# Side-chain swaps in a minibinder against a Xanthomonas DUF2513 protein

The target was a DUF2513 domain-containing protein from Xanthomonas.

Target sequence: MKRDDDLIRTLLLNIEARHHGESLWGTDVSPIGANEATVGEHLRLLIDAGFIRGLSHSGIDTLHLVPGNFQIDGLKWEGHEFLNTIRSDEVWNKTKNKIKSIGGSVSTTIMAQVAAAISKSMLGLT

Starting binder: SLARLRRILKRFDKRYDKIEAKYKAAGGKATPEIQALYKQASKDLEEDFDALEAKVKRERAAEKKLNQ

Here is the predicted structure of the unmutated complex.
Amino acid sequence: MKRDDDLIRTLLLNIEARHHGESLWGTDVSPIGANEATVGEHLRLLIDAGFIRGLSHSGIDTLHLVPGNFQIDGLKWEGHEFLNTIRSDEVWNKTKNKIKSIGGSVSTTIMAQVAAAISKSMLGLT
Amino acid sequence: SLARLRRILKRFDKRYDKIEAKYKAAGGKATPEIQALYKQASKDLEEDFDALEAKVKRERAAEKKLNQ
């Protein structure tokens, strides 16, 4: 399944906005009209990248990709840092364009590193 | 090219951390020297990205020619 980078940002925003200390289900953070398998796959990517605190119940080799099988316990520190960086449309668009120009196939963790570098370069002091 | 990207990012992070340490040691003051260091690090990052992009474009053009 091809990664939808804008879905990544939307999921992080929804988790930030809707998590108030109690667990969420993946359905609670799914965008309206989003394909369930796609959302589930992206939730797994975010858990694997260490950006969200979450659990999918499975003892099997394959991930259960439906959002209803994911328990989400908020953003992790790295997830907050990544979201804060890409909250800027300018940083986000430059990040997506840079990734595309260099091959378009990098892990979510590498994408976050590119975003951080772009953000720091634009600020000049931080 | 993934390896090149990782190397570019790691080099930038190391430079940035050194400059940030100097910034903090100066009491959080962006002296002209510190400002110049940030600007040079940013310029070098852009040059590294541009070189990587150019390399990828050449490789894709060569692949497209071979597939004709």

All structures and effects described here came from computational prediction, and no binding was measured.

## 1. Asp13Asn and Gln35Arg

In terms of predicted binding, Asp13Asn with Gln35Arg was an improvement over the starting design. In the binder's first helix, Asp13 had formed a salt bridge with target Lys120, which the neutral Asn13 only grazed. Position 35, in the second helix, made no lasting contact before or after. Elsewhere, binder Leu2 came to pack against target Ile110, and binder Glu46 paired with target Lys98. These contacts may have contributed, but neither swap could be credited alone. The mutant became the template, the best design so far, on which further swaps were made.

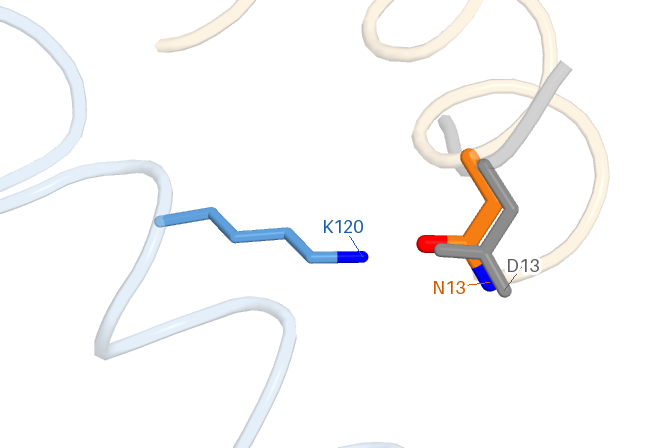
Asp13Asn beside target Lys120, with the old side chain in gray, the new one in orange and target residues in blue. In every panel, a dashed line is a polar contact in that particular model; the description keeps to bonds found in a majority of the models.

## 2. Leu9Lys and Glu53Trp

Once Leu9Lys and Glu53Trp were introduced, the modelled interaction weakened sharply. In the template, first-helix Leu9 lay against target Gln113 and Val114, and second-helix Glu53 against target Ser101. The mutant had no reliable bound arrangement. A charge at a hydrophobic contact and a bulky indole were both plausible causes, and the template was retained.

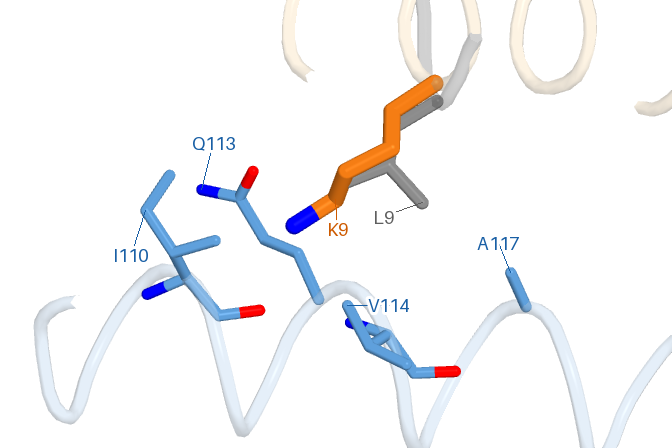
Leu9Lys, overlaid on the template's pose, with target Ile110, Gln113, Val114 and Ala117.

## 3. Tyr16Lys

For the Tyr16Lys mutant, the predicted affinity declined steeply. Both side chains at this first-helix position packed against target Lys120, so the contacts alone did not explain the drop. An aromatic ring may have covered the aliphatic stem of that lysine better than a flexible chain carrying a like charge. Tyr16 was kept.

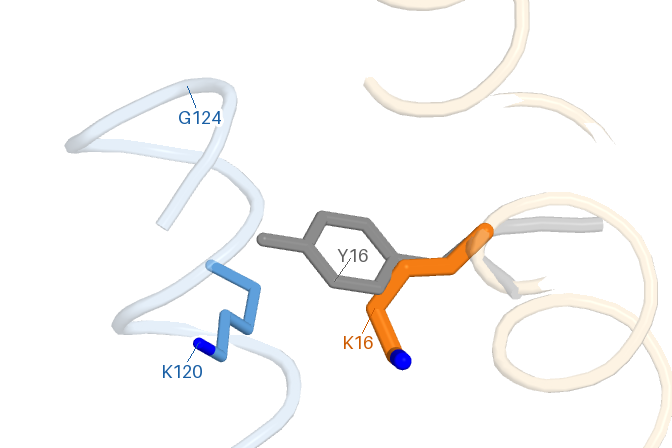
Tyr16Lys with target Lys120 and Gly124.

## 4. Glu53Asp

Computed binding by the Glu53Asp mutant trailed that of the template. Where Glu53 had rested against target Ser101, the shorter Asp53 hydrogen-bonded to it and formed a salt bridge with target Lys98. Meanwhile, binder Glu46 lost its own bridge to Lys98, and binder Leu2 left target Ile110. The new bridge thus replaced an existing one. Aspartate's lower helix propensity may also have counted against the swap, which was discarded.

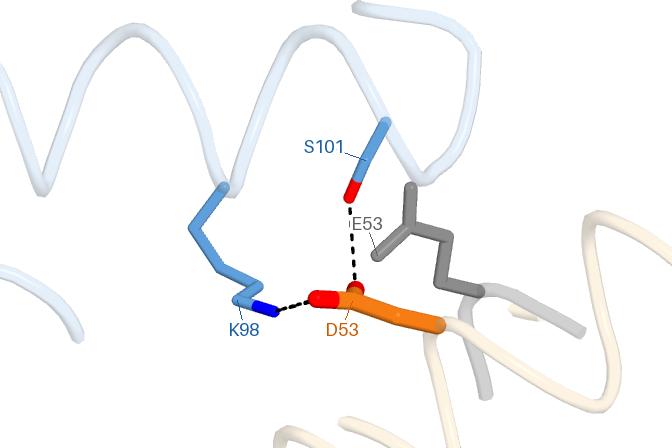
Glu53Asp with target Lys98 and Ser101.

## 5. Ser1Asp and Glu46Tyr

In terms of predicted binding, Ser1Asp with Glu46Tyr was a step backward from the template. Position 1, at the binder's N-terminus, had no stable target contact in either form. In the second helix, Tyr46 gave up the salt bridge to target Lys98 and instead packed against and hydrogen-bonded to target Ser121, while binder Glu53 took over Lys98. These exchanges offered no clear reason for the decline, and neither swap was kept.

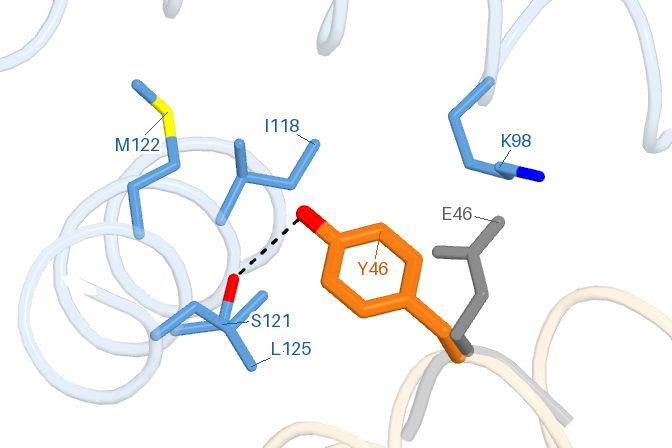
Glu46Tyr with target Lys98, Ile118, Ser121, Met122 and Leu125.

## 6. Ile34Val and Glu46Arg

With Ile34Val and Glu46Arg in place, the modelled interaction persisted essentially unaltered. Second-helix position 34 only brushed target Leu125 with either side chain. Arg46 lost the bridge to target Lys98 and found no steady partner, but binder Glu53 again stepped in. Binder Tyr38 gained contact with target Ser121, and binder Leu2 lost target Ile110. The Glu46 bridge therefore appeared dispensable, perhaps because a second acid was within reach. The template stayed as it was.

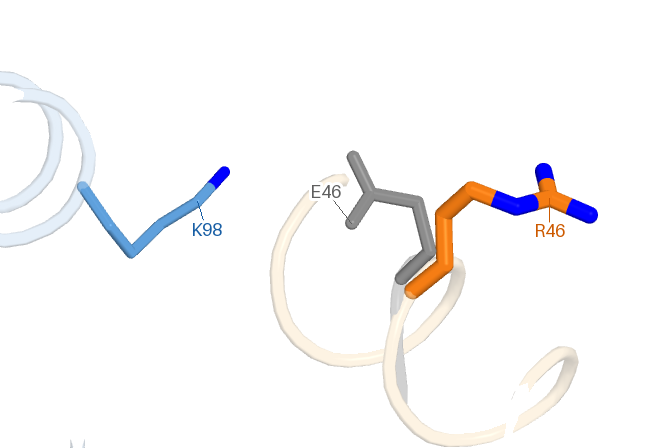
Glu46Arg with target Lys98.

## 7. Phe12Leu and Phe49Glu

For the mutant carrying Phe12Leu and Phe49Glu, the predicted affinity fell heavily. First-helix Phe12 had covered target Ala117, Lys120 and Ser121, and second-helix Phe49 had packed against target Lys98. Without the two rings, the binder could not be placed with confidence. Although a glutamate could in principle pair with Lys98, the lost nonpolar surface probably mattered more. The two effects could not be separated, and both phenylalanines were retained.

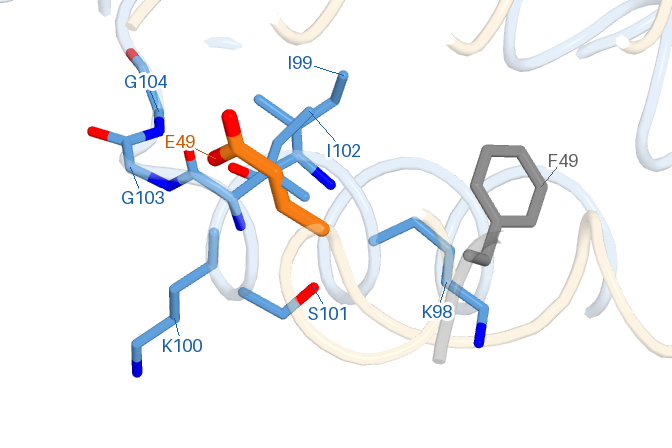
Phe49Glu, overlaid on the template's pose, with the target stretch from Lys98 to Gly104.

## 8. Phe49Arg

Predicted binding by the Phe49Arg mutant fell far short of that of the template. This swap alone, which replaced the ring lying against target Lys98, left no dependable bound pose. Arginine removed a flat hydrophobic face and brought a positive charge toward the lysine, and either change could have been costly. Phe49 stayed.

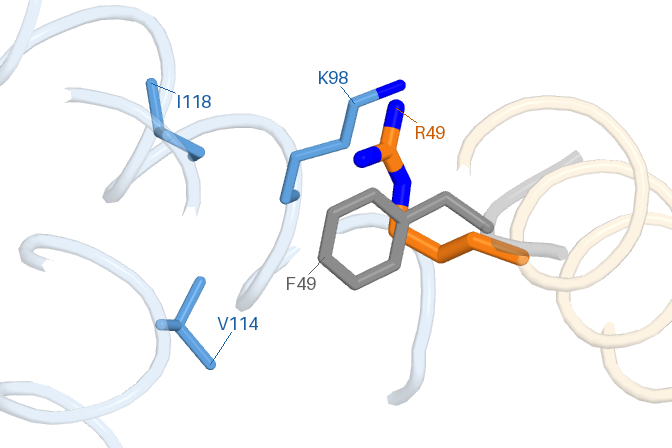
Phe49Arg, overlaid on the template's pose, with target Lys98, Val114 and Ile118.

## 9. Leu9Asp and Leu52Ile

In terms of computed binding, Leu9Asp with Leu52Ile was a large step backward. The template's Leu9 contacted target Gln113 and Val114, and its second-helix Leu52 contacted target Ile102. The mutant's placement was uncertain. Burying a short carboxylate against valine seemed the likelier fault, although the β-branched isoleucine was not tested alone. Neither swap was carried forward.

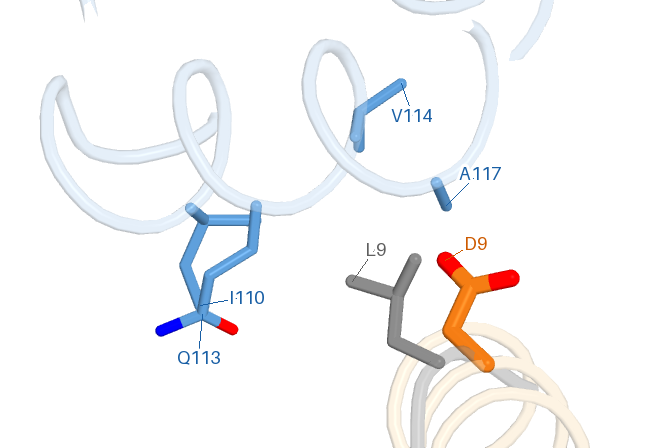
Leu9Asp, overlaid on the template's pose, with target Ile110, Gln113, Val114 and Ala117.

## 10. Phe12Met and Phe49Tyr

Once Phe12Met and Phe49Tyr were introduced, the predicted interaction weakened greatly, and no convincing complex emerged. Methionine kept position 12 nonpolar but lacked the ring that had spanned target Ala117, Lys120 and Ser121. Tyrosine kept a ring at position 49, where phenylalanine had met target Lys98, but added a hydroxyl. At least one of these sites seemed to demand a close fit, so that even conservative swaps were not tolerated together. The template was unchanged.

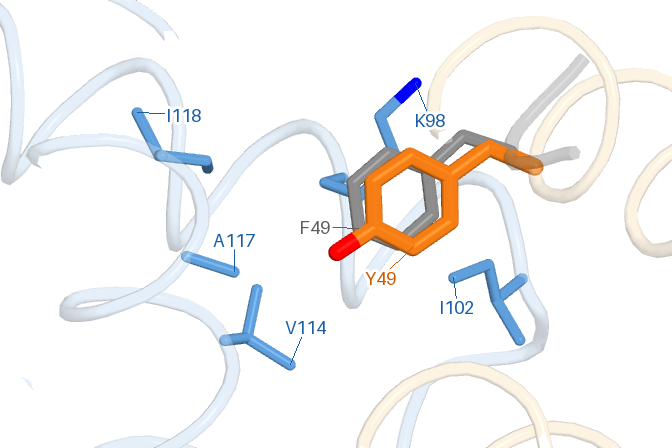
Phe49Tyr with target Lys98, Ile102, Val114, Ala117 and Ile118.

## 11. Leu9Arg

For the Leu9Arg mutant, the expected affinity dropped sharply. The leucine's packing against target Gln113 and Val114 gave way to a complex with no trustworthy pose. Because this swap stood alone, it showed that position 9 was sensitive in its own right. Together with the lysine and aspartate mutants, it suggested that this patch favored a nonpolar side chain over a charge of either sign. Leu9 was kept.

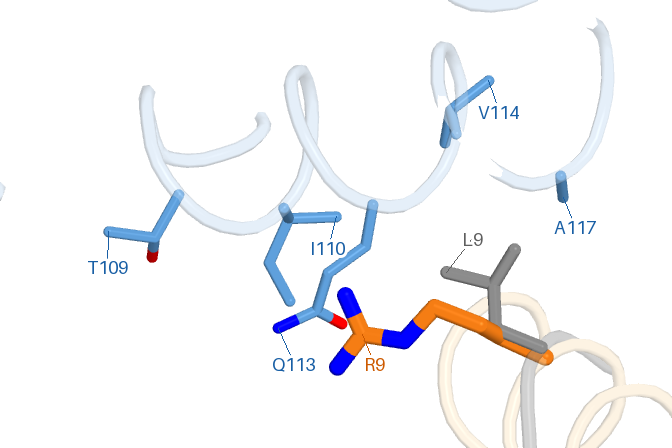
Leu9Arg, overlaid on the template's pose, with target Thr109, Ile110, Gln113, Val114 and Ala117.

## 12. Leu5Arg and Leu9Glu

Modelled binding by the mutant with Leu5Arg and Leu9Glu trailed that of the template, and the binder adopted a different pose. Leu5 had packed against target Ile102 and Val114, one helical turn from Leu9 on Gln113 and Val114. In the new arrangement, Arg5 merely skimmed target Ser105, while Glu9 lay against target Val106 and Ile110 and hydrogen-bonded to the backbone of Ser107. The two charges were probably incompatible with the original hydrophobic site, and the new contacts did not compensate. Both leucines were retained.

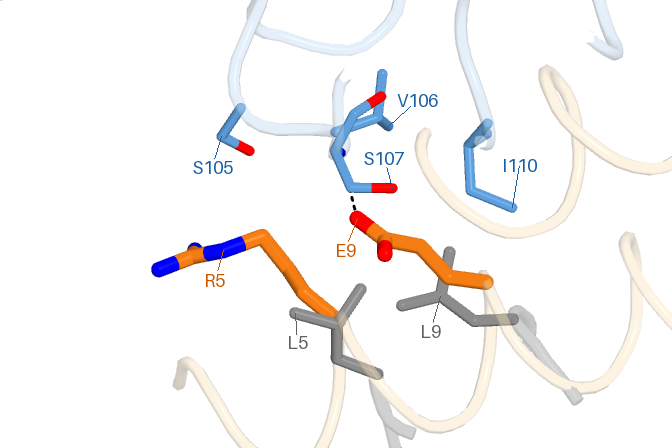
Leu9Glu and Leu5Arg, with the earlier binder overlaid on the new pose, beside target Ser105, Val106, Ser107 and Ile110.

## 13. Phe49Gln

In terms of predicted binding, Phe49Gln was a major setback relative to the template. The ring that had packed against target Lys98 was gone, and the binder had no well-defined position. Since glutamine is neutral, charge repulsion could not be the whole explanation for the losses at this site. The mutants at position 49 pointed instead to a need for phenylalanine's nonpolar ring, which was kept.

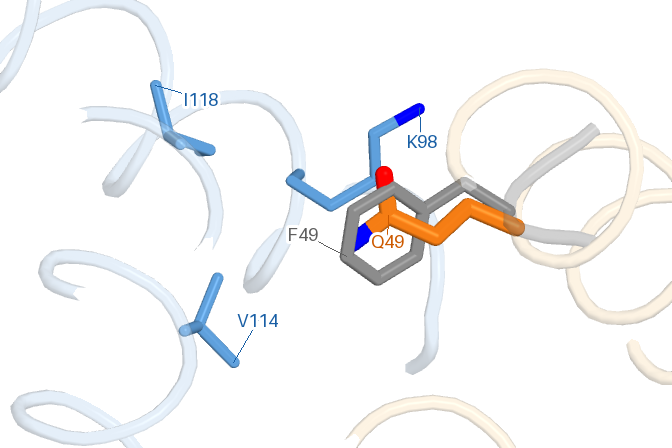
Phe49Gln with target Lys98, Val114 and Ile118.

## 14. Tyr38His

Once Tyr38His was introduced, the modelled interaction strengthened. In the second helix, Tyr38 had packed only against Gly124, in the target's C-terminal loop. His38 preserved that contact, added packing against target Ser121 and hydrogen-bonded to the backbone of target Lys120. The smaller side chain may have fitted more closely against the end of the target helix. This mutant became the new template.

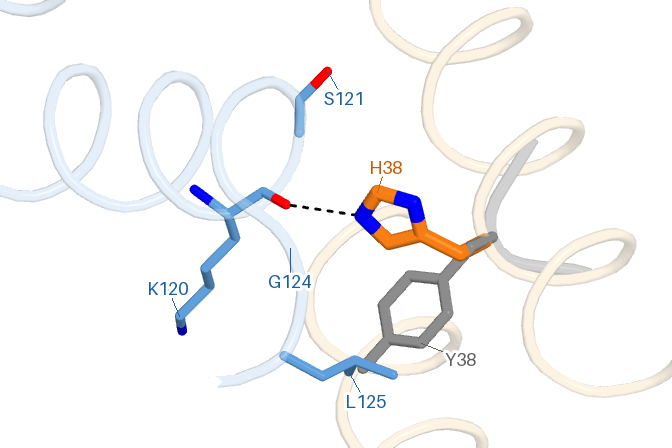
Tyr38His with target Lys120, Ser121, Gly124 and Leu125.

## 15. Tyr16Leu

For the Tyr16Leu mutant, the computed affinity declined markedly. In the new template, Tyr16 packed against target Lys120 and Leu125 and hydrogen-bonded to the backbone of target Gly124. Leu16 retained only the Lys120 contact. As lysine had also fared badly here, neither chain length nor hydrophobicity alone appeared sufficient, and the site probably favored tyrosine's long, rigid ring and its hydroxyl. Tyr16 remained.

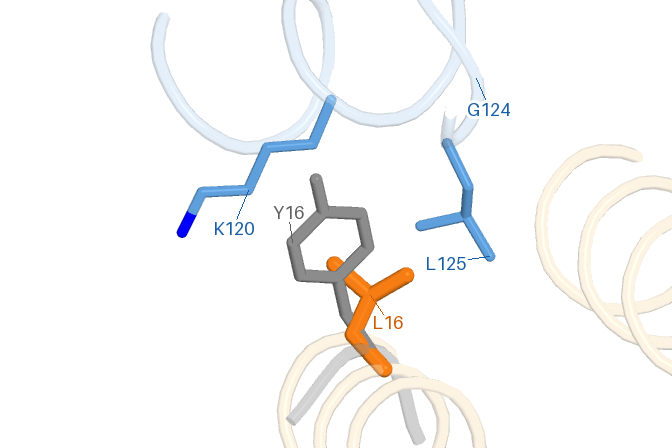
Tyr16Leu with target Lys120, Gly124 and Leu125.

## 16. His38Met

Predicted binding by the His38Met mutant resembled that of the template. Met38 still touched target Gly124 but lost the packing against Ser121 and the hydrogen bond to the Lys120 backbone, while binder Glu20 gained contact with target Leu125. The histidine's hydrogen bond was thus apparently not essential. What histidine and methionine shared, a smaller size than tyrosine, may have mattered more. His38 was retained.

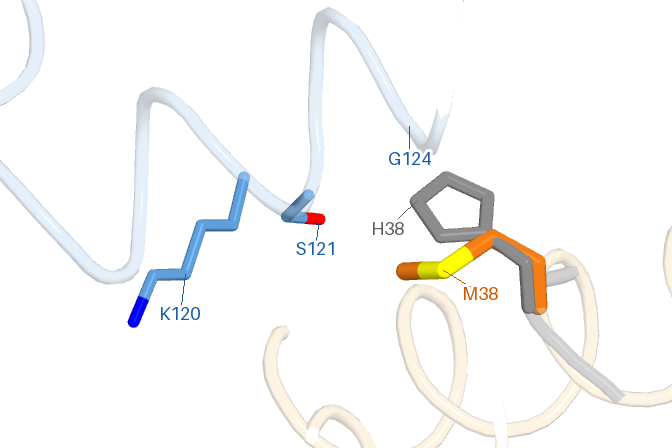
His38Met with target Lys120, Ser121 and Gly124.

## Final design and requirements of the target

The best design was mutant 14, which carried Asp13Asn, Gln35Arg and Tyr38His. Its interface was modelled with confidence, and its predicted binding far surpassed that of the starting design.

Final binder: SLARLRRILKRFNKRYDKIEAKYKAAGGKATPEIRALHKQASKDLEEDFDALEAKVKRERAAEKKLNQ

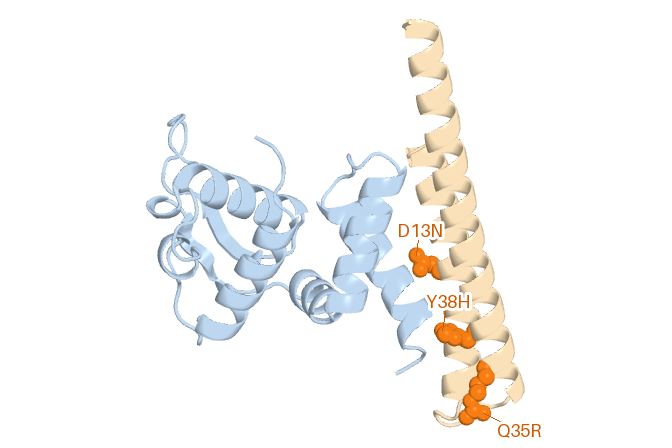
The final complex, with the target in pale blue, the binder in pale orange and the side chains that differ from the start as orange spheres.

The predictions favored a largely nonpolar face spread over two binder helices. Single swaps marked three binder residues as central: Leu9 against target Gln113 and Val114, Phe49 against target Lys98, and Tyr16 against target Lys120, Gly124 and Leu125. Binder Leu5 and Leu52 on target Ile102, and Phe12 over target Ala117, probably supported them, although each was changed only alongside another swap. At binder position 38, near the target's C-terminal loop, histidine was preferred to tyrosine, and methionine did about as well as histidine.

The predictions disfavored a charge at binder position 9, a polar or charged replacement for Phe49, loss of the tyrosine at position 16 and shortening of Glu53 to aspartate. Individual salt bridges were a poor guide, since those made by binder Asp13 and Glu46 were each lost in mutants that fared as well or better. Target Lys98 and Lys120 appeared best served by aromatic rings packed against them.